# Nanobody against the gp53-like domain-containing protein of *Enterobacter asburiae*

Target, a gp53-like domain-containing protein (possibly one domain of it): TGGNIVAGQGLYESGGAVRVYSSNNPPPSTIIDAIGSGGGWQQDSSGLIMQMGVVNRVGPSTGVTFPRAFPNYCIGVLLTLNMYIGSLKDSDANIRVLSHDQNGFSYGAAGEPETTSFWVAFGK

Starting nanobody, numbered sequentially along the chain: QVQLVESGGGLVQPGGSLRLSCVASGFTFSRYSMNWFRQAPGKEREFVAGVFWNGGTTYYADSVKGRFTVSRDDAKNTVYLQMNSLKPEDTGVYYCKRQSAYIEGDLWGQGTQVTVSS

Predicted starting complex, target first:
Amino acid sequence: TGGNIVAGQGLYESGGAVRVYSSNNPPPSTIIDAIGSGGGWQQDSSGLIMQMGVVNRVGPSTGVTFPRAFPNYCIGVLLTLNMYIGSLKDSDANIRVLSHDQNGFSYGAAGEPETTSFWVAFGK
Amino acid sequence: QVQLVESGGGLVQPGGSLRLSCVASGFTFSRYSMNWFRQAPGKEREFVAGVFWNGGTTYYADSVKGRFTVSRDDAKNTVYLQMNSLKPEDTGVYYCKRQSAYIEGDLWGQGTQVTVSS
Repeated sequence: TGGNIVAGQGLYESGGAVRVYSSNNPPPSTIIDAIGSGGGWQQDSSGLIMQMGVVNRVGPSTGVTFPRAFPNYCIGVLLTLNMYIGSLKDSDANIRVLSHDQNGFSYGAAGEPETTSFWVAFGK
Repeated sequence: QVQLVESGGGLVQPGGSLRLSCVASGFTFSRYSMNWFRQAPGKEREFVAGVFWNGGTTYYADSVKGRFTVSRDDAKNTVYLQMNSLKPEDTGVYYCKRQSAYIEGDLWGQGTQVTVSS
């Protein structure tokens, strides 16, 4: 009546076919792939995909292929330089995304070379 | 087995031309930006030219712009570097590189030697 329900094997509905969501049985979400030192991607139940990684700049423009092509579109890419430690040369390094599509993006930076950049991209 | 194999290097006189090829295998070539680098003895590898996956947007180091042309043929899984008006400064080992989404995924070829001398 006013007390708790305790279920030793879980709480179910729909004739036992569906387990009730709880902190021990959260709603499904898709977290895919080895999000390791290099990056990765995940997709939620709405179809939203987030992808991320760390890349080296290789020239005046650098093309980066996503770990997974977006099925429909890439909304956009955020990217930042990883600062290096040591002798800093003053420069307004203007990192910027130059283009993106379902397969990847390109970016460039004015001024100083850097060794790596972190990026994240969203789409469906 | 994922690999890149360069060919087409050699000895050429100043002002001459060479065409390098890089054949890729073991991955979906058409999805990747492909780059050429070079390394002279005692120096670090330097970027030369690159071509994007999206039908051939290209970019070049200032030192080769106007003389070198990078291109790709996705049906043959091959990227090319046409080198014209070669100079002694262009001497080095030329490497093909597949650009990755992350640092550990970069792939390099073994290189092909280009020597420009009289």

## The site

The modelled site is a patch of strands and loops on the target. One strand runs from Met52 to Asn56, another from Ser61 to Thr65, and a third region spans Ser99 to Ser106. Thr116 and Trp119 add to the strands, while Gly38 to Gly40, Val58 to Pro60 and Pro67 lie in loops. Most of this surface is small, apolar or hydroxyl-bearing, and Asp101 is its only charged residue.

In the starting design, the binder's CDR3 ran along target Val54 to Asn56, CDR2 covered Ser61 to Val64 and the Asp101 to Ser106 region, and CDR1 met Gly63 to Phe66. Framework Phe37 and Phe47 sat near Val58.

All of this is computed, not measured: the structures are models, and every effect reported here rests on an interface score from a structure prediction model. Whether any of these nanobodies really binds is unknown. Each round changed the running best, and a mutation was kept only if the prediction improved.

## Round 1: methionine in place of Tyr102

With methionine in place of Tyr102 in CDR3, predicted affinity was about the same, so the running best kept its tyrosine. Tyr102 had rested on target Gly38. Met102 reached Gly39 and Pro67 as well, and neighbouring Ala101 gained Trp119, but Ile103 lost its contact with Val55. Methionine is also large and apolar, which may be why the swap cost little.

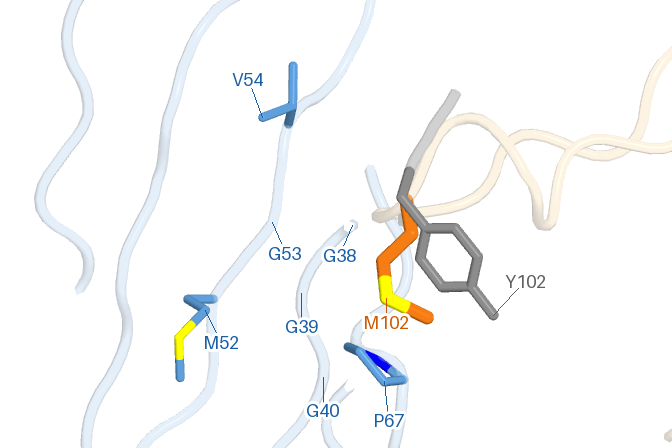
Methionine in place of Tyr102 near target Gly38, Gly39 and Pro67, with the old side chain gray, the new one orange and the target's residues blue. The close-ups each come from a single predicted structure, whose polar contacts are dashed; the text goes by what most predictions agree on, which may be fewer bonds.

## Round 2: glycine in place of Arg31, glycine in place of Ala101, valine in place of Ile103

This round put glycine in place of both Arg31 (CDR1) and Ala101 (CDR3), and valine in place of Ile103 (CDR3). Predicted affinity was lower, and none of the three was kept. Arg31 had bonded through its backbone to target Thr65 and through its side chain to the backbone of Phe66. Ala101 had touched Phe66 and Pro67, and Ile103 had lain along Val54 to Asn56. The model could not place the new residues reliably. Glycine has no side chain to offer, a possible reason for the drop, but the three effects were not separated.

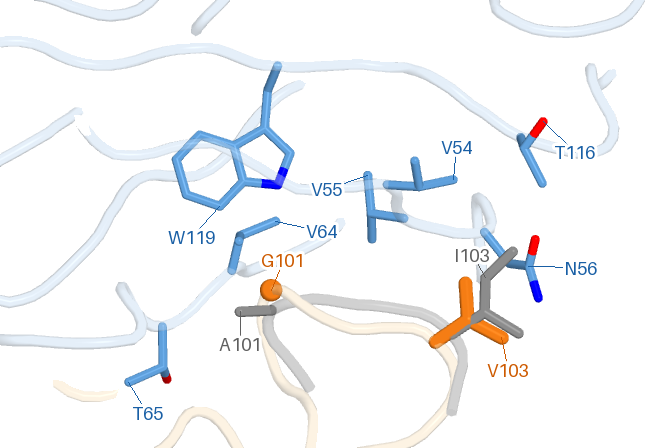
Glycine in place of Ala101 and valine in place of Ile103, with target Val54, Val55, Asn56 and Trp119.

## Round 3: aspartate in place of Lys97 and Ser100, phenylalanine in place of Tyr102

Aspartate replaced both Lys97 and Ser100, and phenylalanine replaced Tyr102, all in CDR3. Predicted affinity was lower than the running best, which stayed unchanged. Lys97 had only grazed target Val58, and Ser100 had only grazed Val55 and Val64, while Tyr102 sat on Gly38. No dependable contacts could be read for the variant. Two new negative charges beside apolar valines are a plausible cause, though phenylalanine's share is unknown.

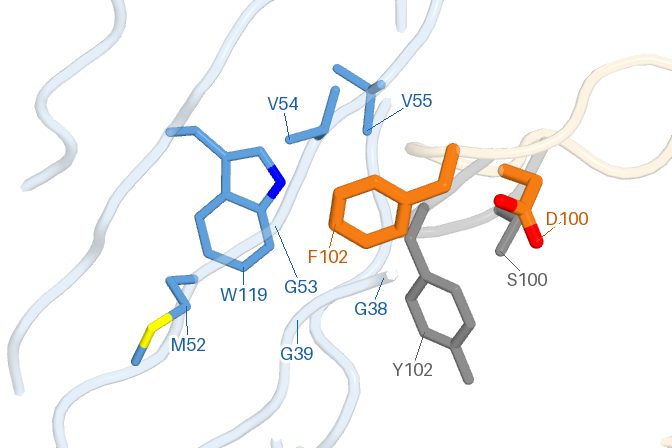
Phenylalanine in place of Tyr102 and aspartate in place of Ser100, laid onto the earlier design's pose beside target Gly38, Val54 and Val55.

## Round 4: glycine in place of Arg31, lysine in place of Ser33, proline in place of Ala101

Here glycine replaced Arg31, lysine replaced Ser33 and proline replaced Ala101. Predicted affinity was again lower, and the running best was left as it was. Besides the Arg31 and Ala101 contacts already described, the set altered Ser33, a small CDR1 residue resting on target Gly63. The model gave no trustworthy placement for any of the new side chains. Lysine is much longer than serine and carries a charge, so it may have fitted poorly, but the round cannot single it out.

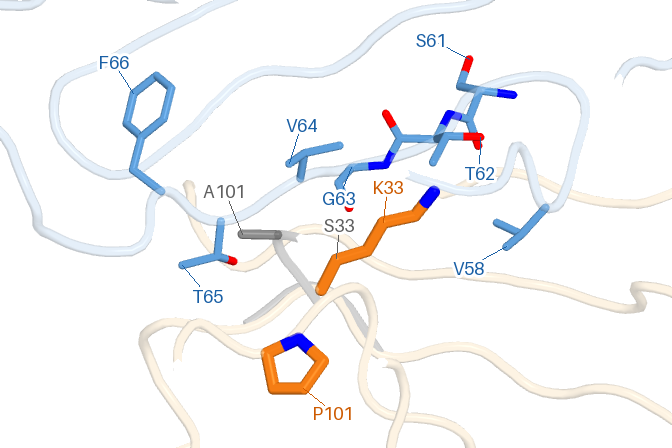
Proline in place of Ala101 and lysine in place of Ser33, laid onto the earlier design's pose near target Gly63, Val64, Thr65 and Phe66.

## Round 5: glutamate in place of Ile103

Glutamate in place of Ile103 was tested alone, and predicted affinity was lower. Ile103 stayed in the running best. Its side chain had rested on target Val54, Val55 and Asn56, while its backbone bonded to the backbone of Val54. With glutamate, that arrangement was no longer predicted with confidence. A charged side chain probably suits this valine-lined strand badly.

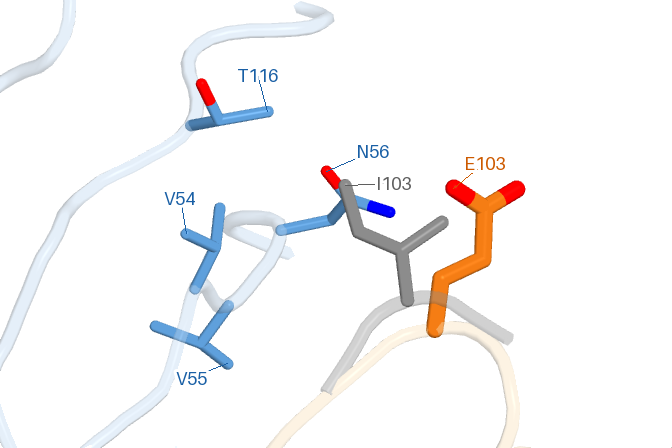
Glutamate in place of Ile103 beside target Val54, Val55, Asn56 and Thr116.

## Round 6: glutamine in place of Tyr59, phenylalanine in place of Tyr102, valine in place of Ile103

Glutamine replaced Tyr59 in CDR2, while phenylalanine replaced Tyr102 and valine replaced Ile103 in CDR3. Predicted affinity was higher, and all three mutations entered the running best. Where Tyr59 had lain against target Ser61, Gln59 formed a hydrogen bond to it. Phe102 spread over Gly38, Gly39, Gly40 and Pro67, and Val103 kept every contact of the isoleucine. Phe47 let go of Val58. An aromatic ring without a hydroxyl may suit the glycine and proline surface, but the gain belongs to the set.

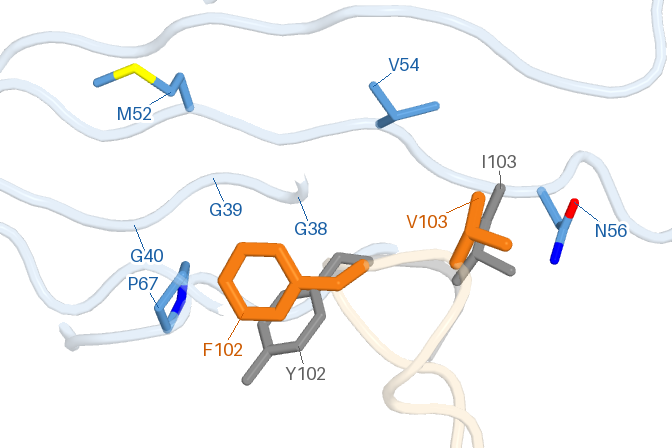
Phenylalanine in place of Tyr102 and valine in place of Ile103, with target Gly38, Gly39, Gly40, Val54 and Pro67.

## Round 7: asparagine in place of Ser33, valine in place of Ser100

With asparagine in place of Ser33 and valine in place of Ser100, predicted affinity was far lower, and both serines were retained. Neither had made much contact: Ser33 skimmed target Gly63 and Thr65, and Ser100 skimmed Val55 and Val64. The variant's interface was not confidently modelled. Such slight contacts do not explain so large a loss, and the two mutations were not tested apart.

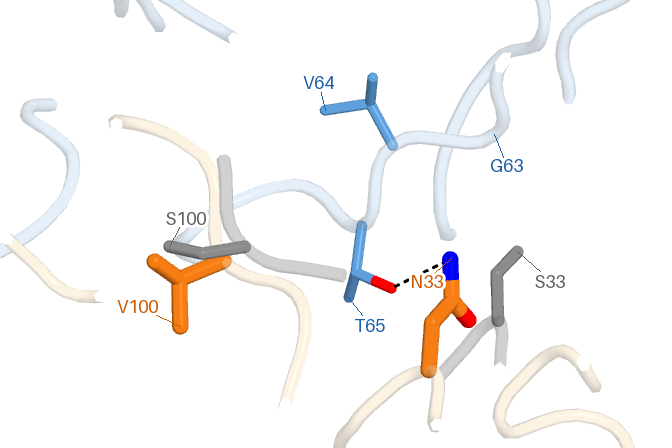
Asparagine in place of Ser33 and valine in place of Ser100, near target Gly63, Val64 and Thr65.

## Round 8: aspartate in place of Gln99, isoleucine in place of Ala101

Aspartate in place of Gln99 and isoleucine in place of Ala101 left predicted affinity far lower, so neither CDR3 mutation was carried forward. Gln99 had reached the backbone of target Asn56 with its side chain and rested on Thr62. Ala101 had touched Pro67 and Trp119 and bonded to Trp119 through its backbone. None of this could be traced reliably in the variant. Aspartate is shorter than glutamine and charged, and isoleucine is bulkier than alanine; either change could have hurt.

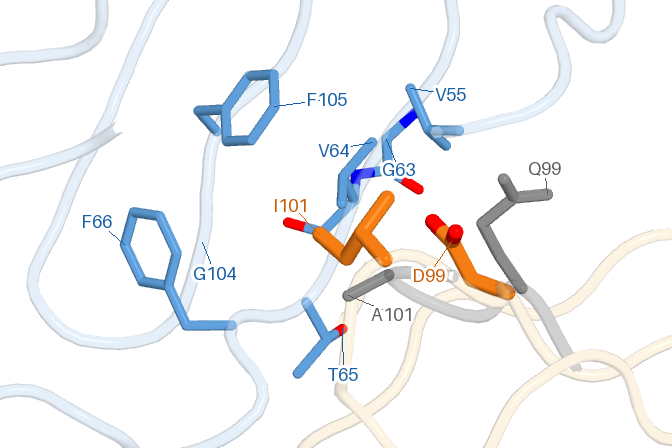
Isoleucine in place of Ala101 and aspartate in place of Gln99, laid onto the earlier design's pose near target Val55, Gly63 and Phe66.

## Round 9: threonine in place of Ser33, isoleucine in place of Val103

Threonine replaced Ser33 and isoleucine replaced Val103. There was next to no change in predicted affinity, and the running best stood. Thr33 skimmed the same target residues as serine. Ile103 kept its backbone bond to Val54 and its hold on Val54 and Val55, exchanging contact with Asn56 for Thr116. Gln99 lost its hydrogen bond to Asn56, and Phe47 moved from Pro60 to Val58. Both replacements resemble the originals in chemistry, which probably accounts for the small effect.

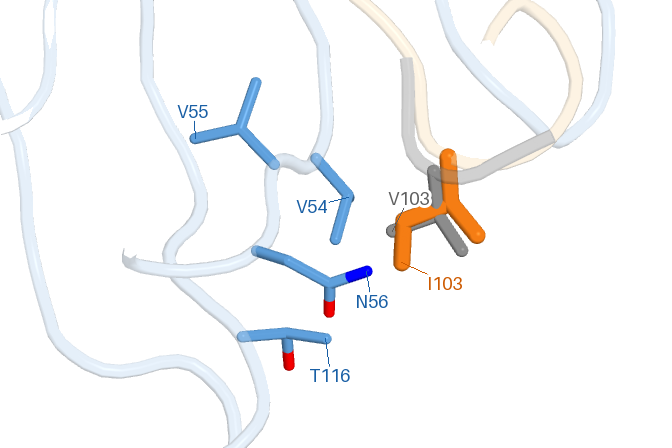
Isoleucine in place of Val103 beside target Val54, Val55, Asn56 and Thr116.

## Round 10: threonine in place of Ser100, serine in place of Asp106

Threonine in place of Ser100 and serine in place of Asp106 gave a predicted affinity level with the running best, which was not altered. Thr100 skimmed target Val55 and Val64 just as serine had. Asp106 had made slight contact with Asn56, and Ser106 made none that held. Gln99 again lost its bond to the Asn56 backbone. Threonine keeps serine's hydroxyl and adds little bulk, which may explain its tolerance here.

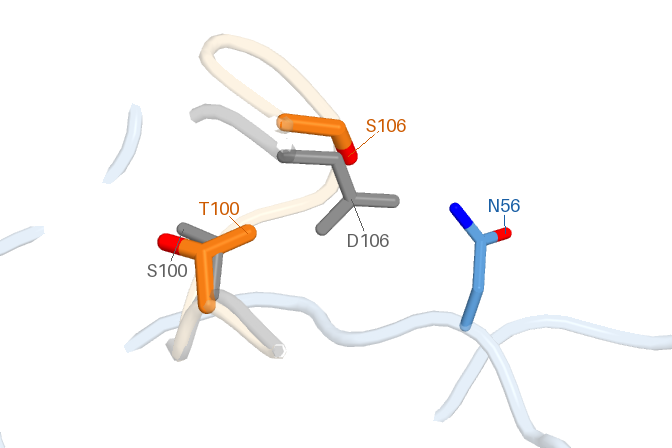
Threonine in place of Ser100 and serine in place of Asp106, with target Asn56.

## Round 11: phenylalanine in place of Trp53, proline in place of Ala101

Phenylalanine replaced Trp53 in CDR2, and proline replaced Ala101 in CDR3. Predicted affinity was higher, and both mutations joined the running best. Trp53 had covered target Gly63, Val64, Asn103, Gly104 and Phe105, with a hydrogen bond to Asp101. Phe53 gave up Asp101 but held the rest. Pro101 preserved alanine's contacts, including the backbone bond to Trp119. Elsewhere Phe52 reached Ser61, and Val103 gained Thr116 and a backbone bond to Asn56. Phe53 probably works because it is still aromatic, but the two mutations share the credit.

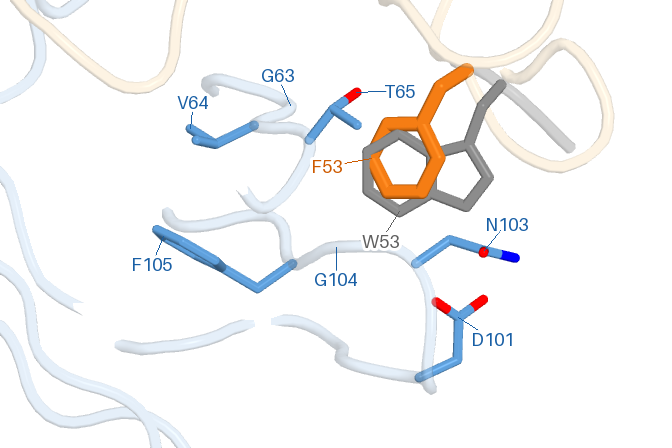
Phenylalanine in place of Trp53 over target Gly63, Val64, Asp101, Asn103 and Phe105.

## Round 12: leucine in place of Gln59

Leucine in place of Gln59, tested alone, made predicted affinity far lower, and glutamine remained. Gln59 had bonded to target Ser61, both to its side chain and to its backbone. Leucine's position could not be modelled with confidence. It cannot form side-chain hydrogen bonds, which likely matters beside a serine.

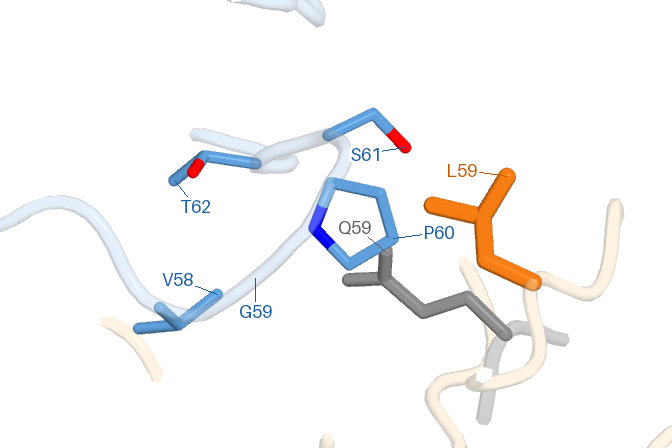
Leucine in place of Gln59 near target Val58, Gly59, Pro60, Ser61 and Thr62.

## Round 13: histidine in place of Tyr32

Histidine in place of Tyr32 in CDR1 produced no real difference in predicted affinity, so tyrosine stayed. Both side chains only brushed target Thr65. Val103 lost its backbone bond to Asn56, with no visible penalty. So light a contact probably leaves little to gain or lose.

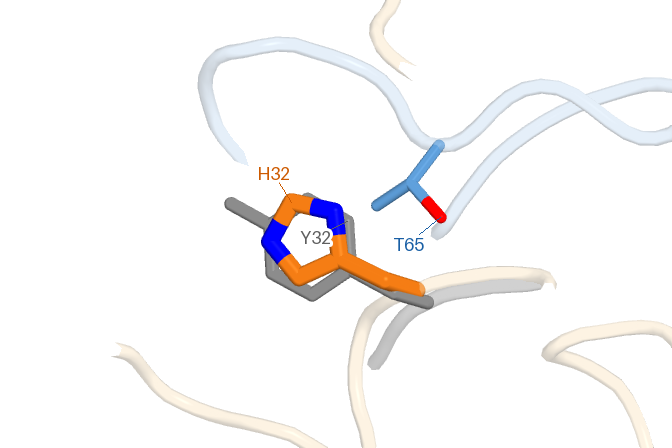
Histidine in place of Tyr32 beside target Thr65.

## Round 14: valine in place of Phe29

Valine in place of Phe29 in CDR1 made predicted affinity far higher, and it became part of the running best. Neither side chain held any steady contact with the target. Arg31 even lost its side-chain bond to the backbone of Phe66, and Gln59 lost one of its bonds to Ser61. The contacts therefore do not explain the gain. An indirect effect within the binder is possible, but nothing here shows it.

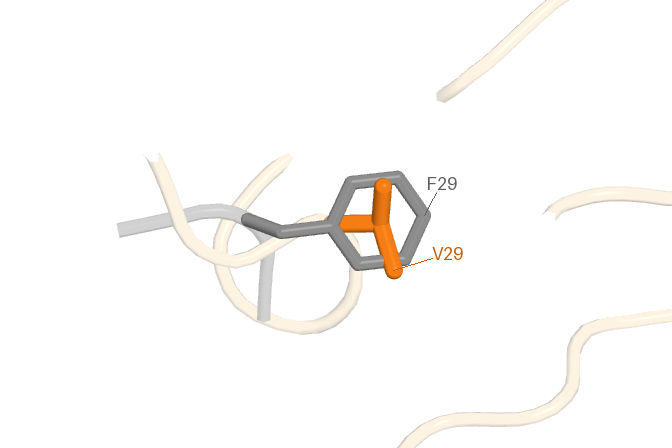
Valine in place of Phe29, with no target residue close enough to be drawn.

## Round 15: arginine in place of Phe52, tyrosine in place of Gln59

Arginine in place of Phe52 and tyrosine in place of Gln59, both in CDR2, brought predicted affinity down, and neither was adopted. Phe52 had rested on target Ser61, Gly63 and Ser106. Arg52 kept Ser106 and bonded to Ser61 but lost Gly63. Tyr59 lacked glutamine's bond to the Ser61 backbone and made only light contacts. Losing aromatic surface at 52 and the amide at 59 may both have counted.

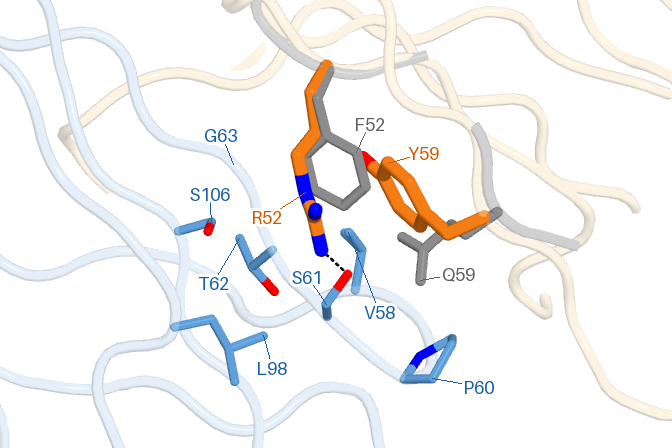
Arginine in place of Phe52 and tyrosine in place of Gln59, near target Val58, Ser61, Gly63 and Ser106.

## Round 16: methionine in place of Asn35, leucine in place of Phe52, aspartate in place of Gln99

Methionine replaced Asn35, leucine replaced Phe52 and aspartate replaced Gln99. Predicted affinity was far lower, and the running best kept all three original residues. Asn35 had merely brushed target Val58, but Phe52 lay on Ser61, Gly63 and Ser106, and Gln99 bonded to the Asn56 backbone. The variant's contacts were too uncertain to read. Losing the aromatic ring and adding a negative charge are both plausible causes, and the round does not divide the blame.

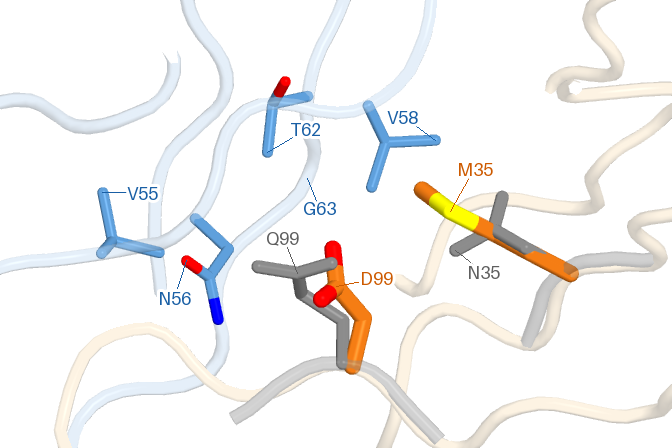
Aspartate in place of Gln99 and methionine in place of Asn35, laid onto the earlier design's pose near target Asn56, Val58 and Thr62.

## The overall best

The best design came from round 14. It carries Val29, Phe53, Gln59, Pro101, Phe102 and Val103, and its predicted affinity was far higher than the start's, with moderate confidence in the modelled interface.

Final nanobody: QVQLVESGGGLVQPGGSLRLSCVASGFTVSRYSMNWFRQAPGKEREFVAGVFFNGGTTQYADSVKGRFTVSRDDAKNTVYLQMNSLKPEDTGVYYCKRQSPFVEGDLWGQGTQVTVSS

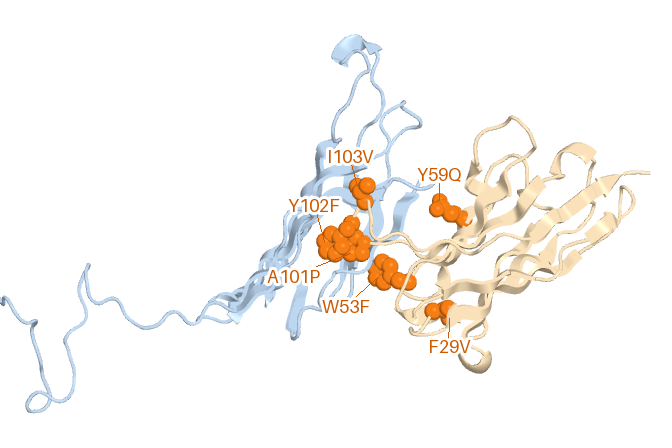
The whole final complex, with the target pale blue, the binder pale orange and the side chains that differ from the start shown as orange spheres.

## What this target wants from a binder

The predictions favor a mostly apolar CDR3 along target Val54 to Asn56. Position 103 needs a branched apolar side chain: valine and isoleucine both served, while glutamate alone lowered predicted affinity. Position 102 favors a large apolar or aromatic residue over Gly38 to Gly40 and Pro67. Phenylalanine was in one winning set and one losing set, so its own value is not settled.

In CDR2, aromatic residues look best at 52 and 53, facing Gly63 and the Asn103 to Ser106 region. Phenylalanine at 53 managed without the bond to Asp101. Both replacements at 52 fared worse, though always in company. Position 59 wants a side chain that can hydrogen bond near Ser61; glutamine is the favored choice, and leucine is the clearest one to avoid.

Small hydroxyl residues are the safer option at 33 and 100, where threonine was tolerated and every other replacement fell in a losing set. Gln99 is best left alone: aspartate there appeared in two large losses, although the glutamine's bond to Asn56 could vanish without harm. Proline at 101 won in one set and lost in another, so it depends on its partners or owes its success to them. Glycine at 31 appeared only in losing sets, so keeping arginine is prudent, but its side-chain bond to Phe66 does not seem essential.

The predictions give no support to adding negative charge in CDR3. They also favor looking beyond direct contacts, since valine at 29 brought a large predicted gain without touching the target.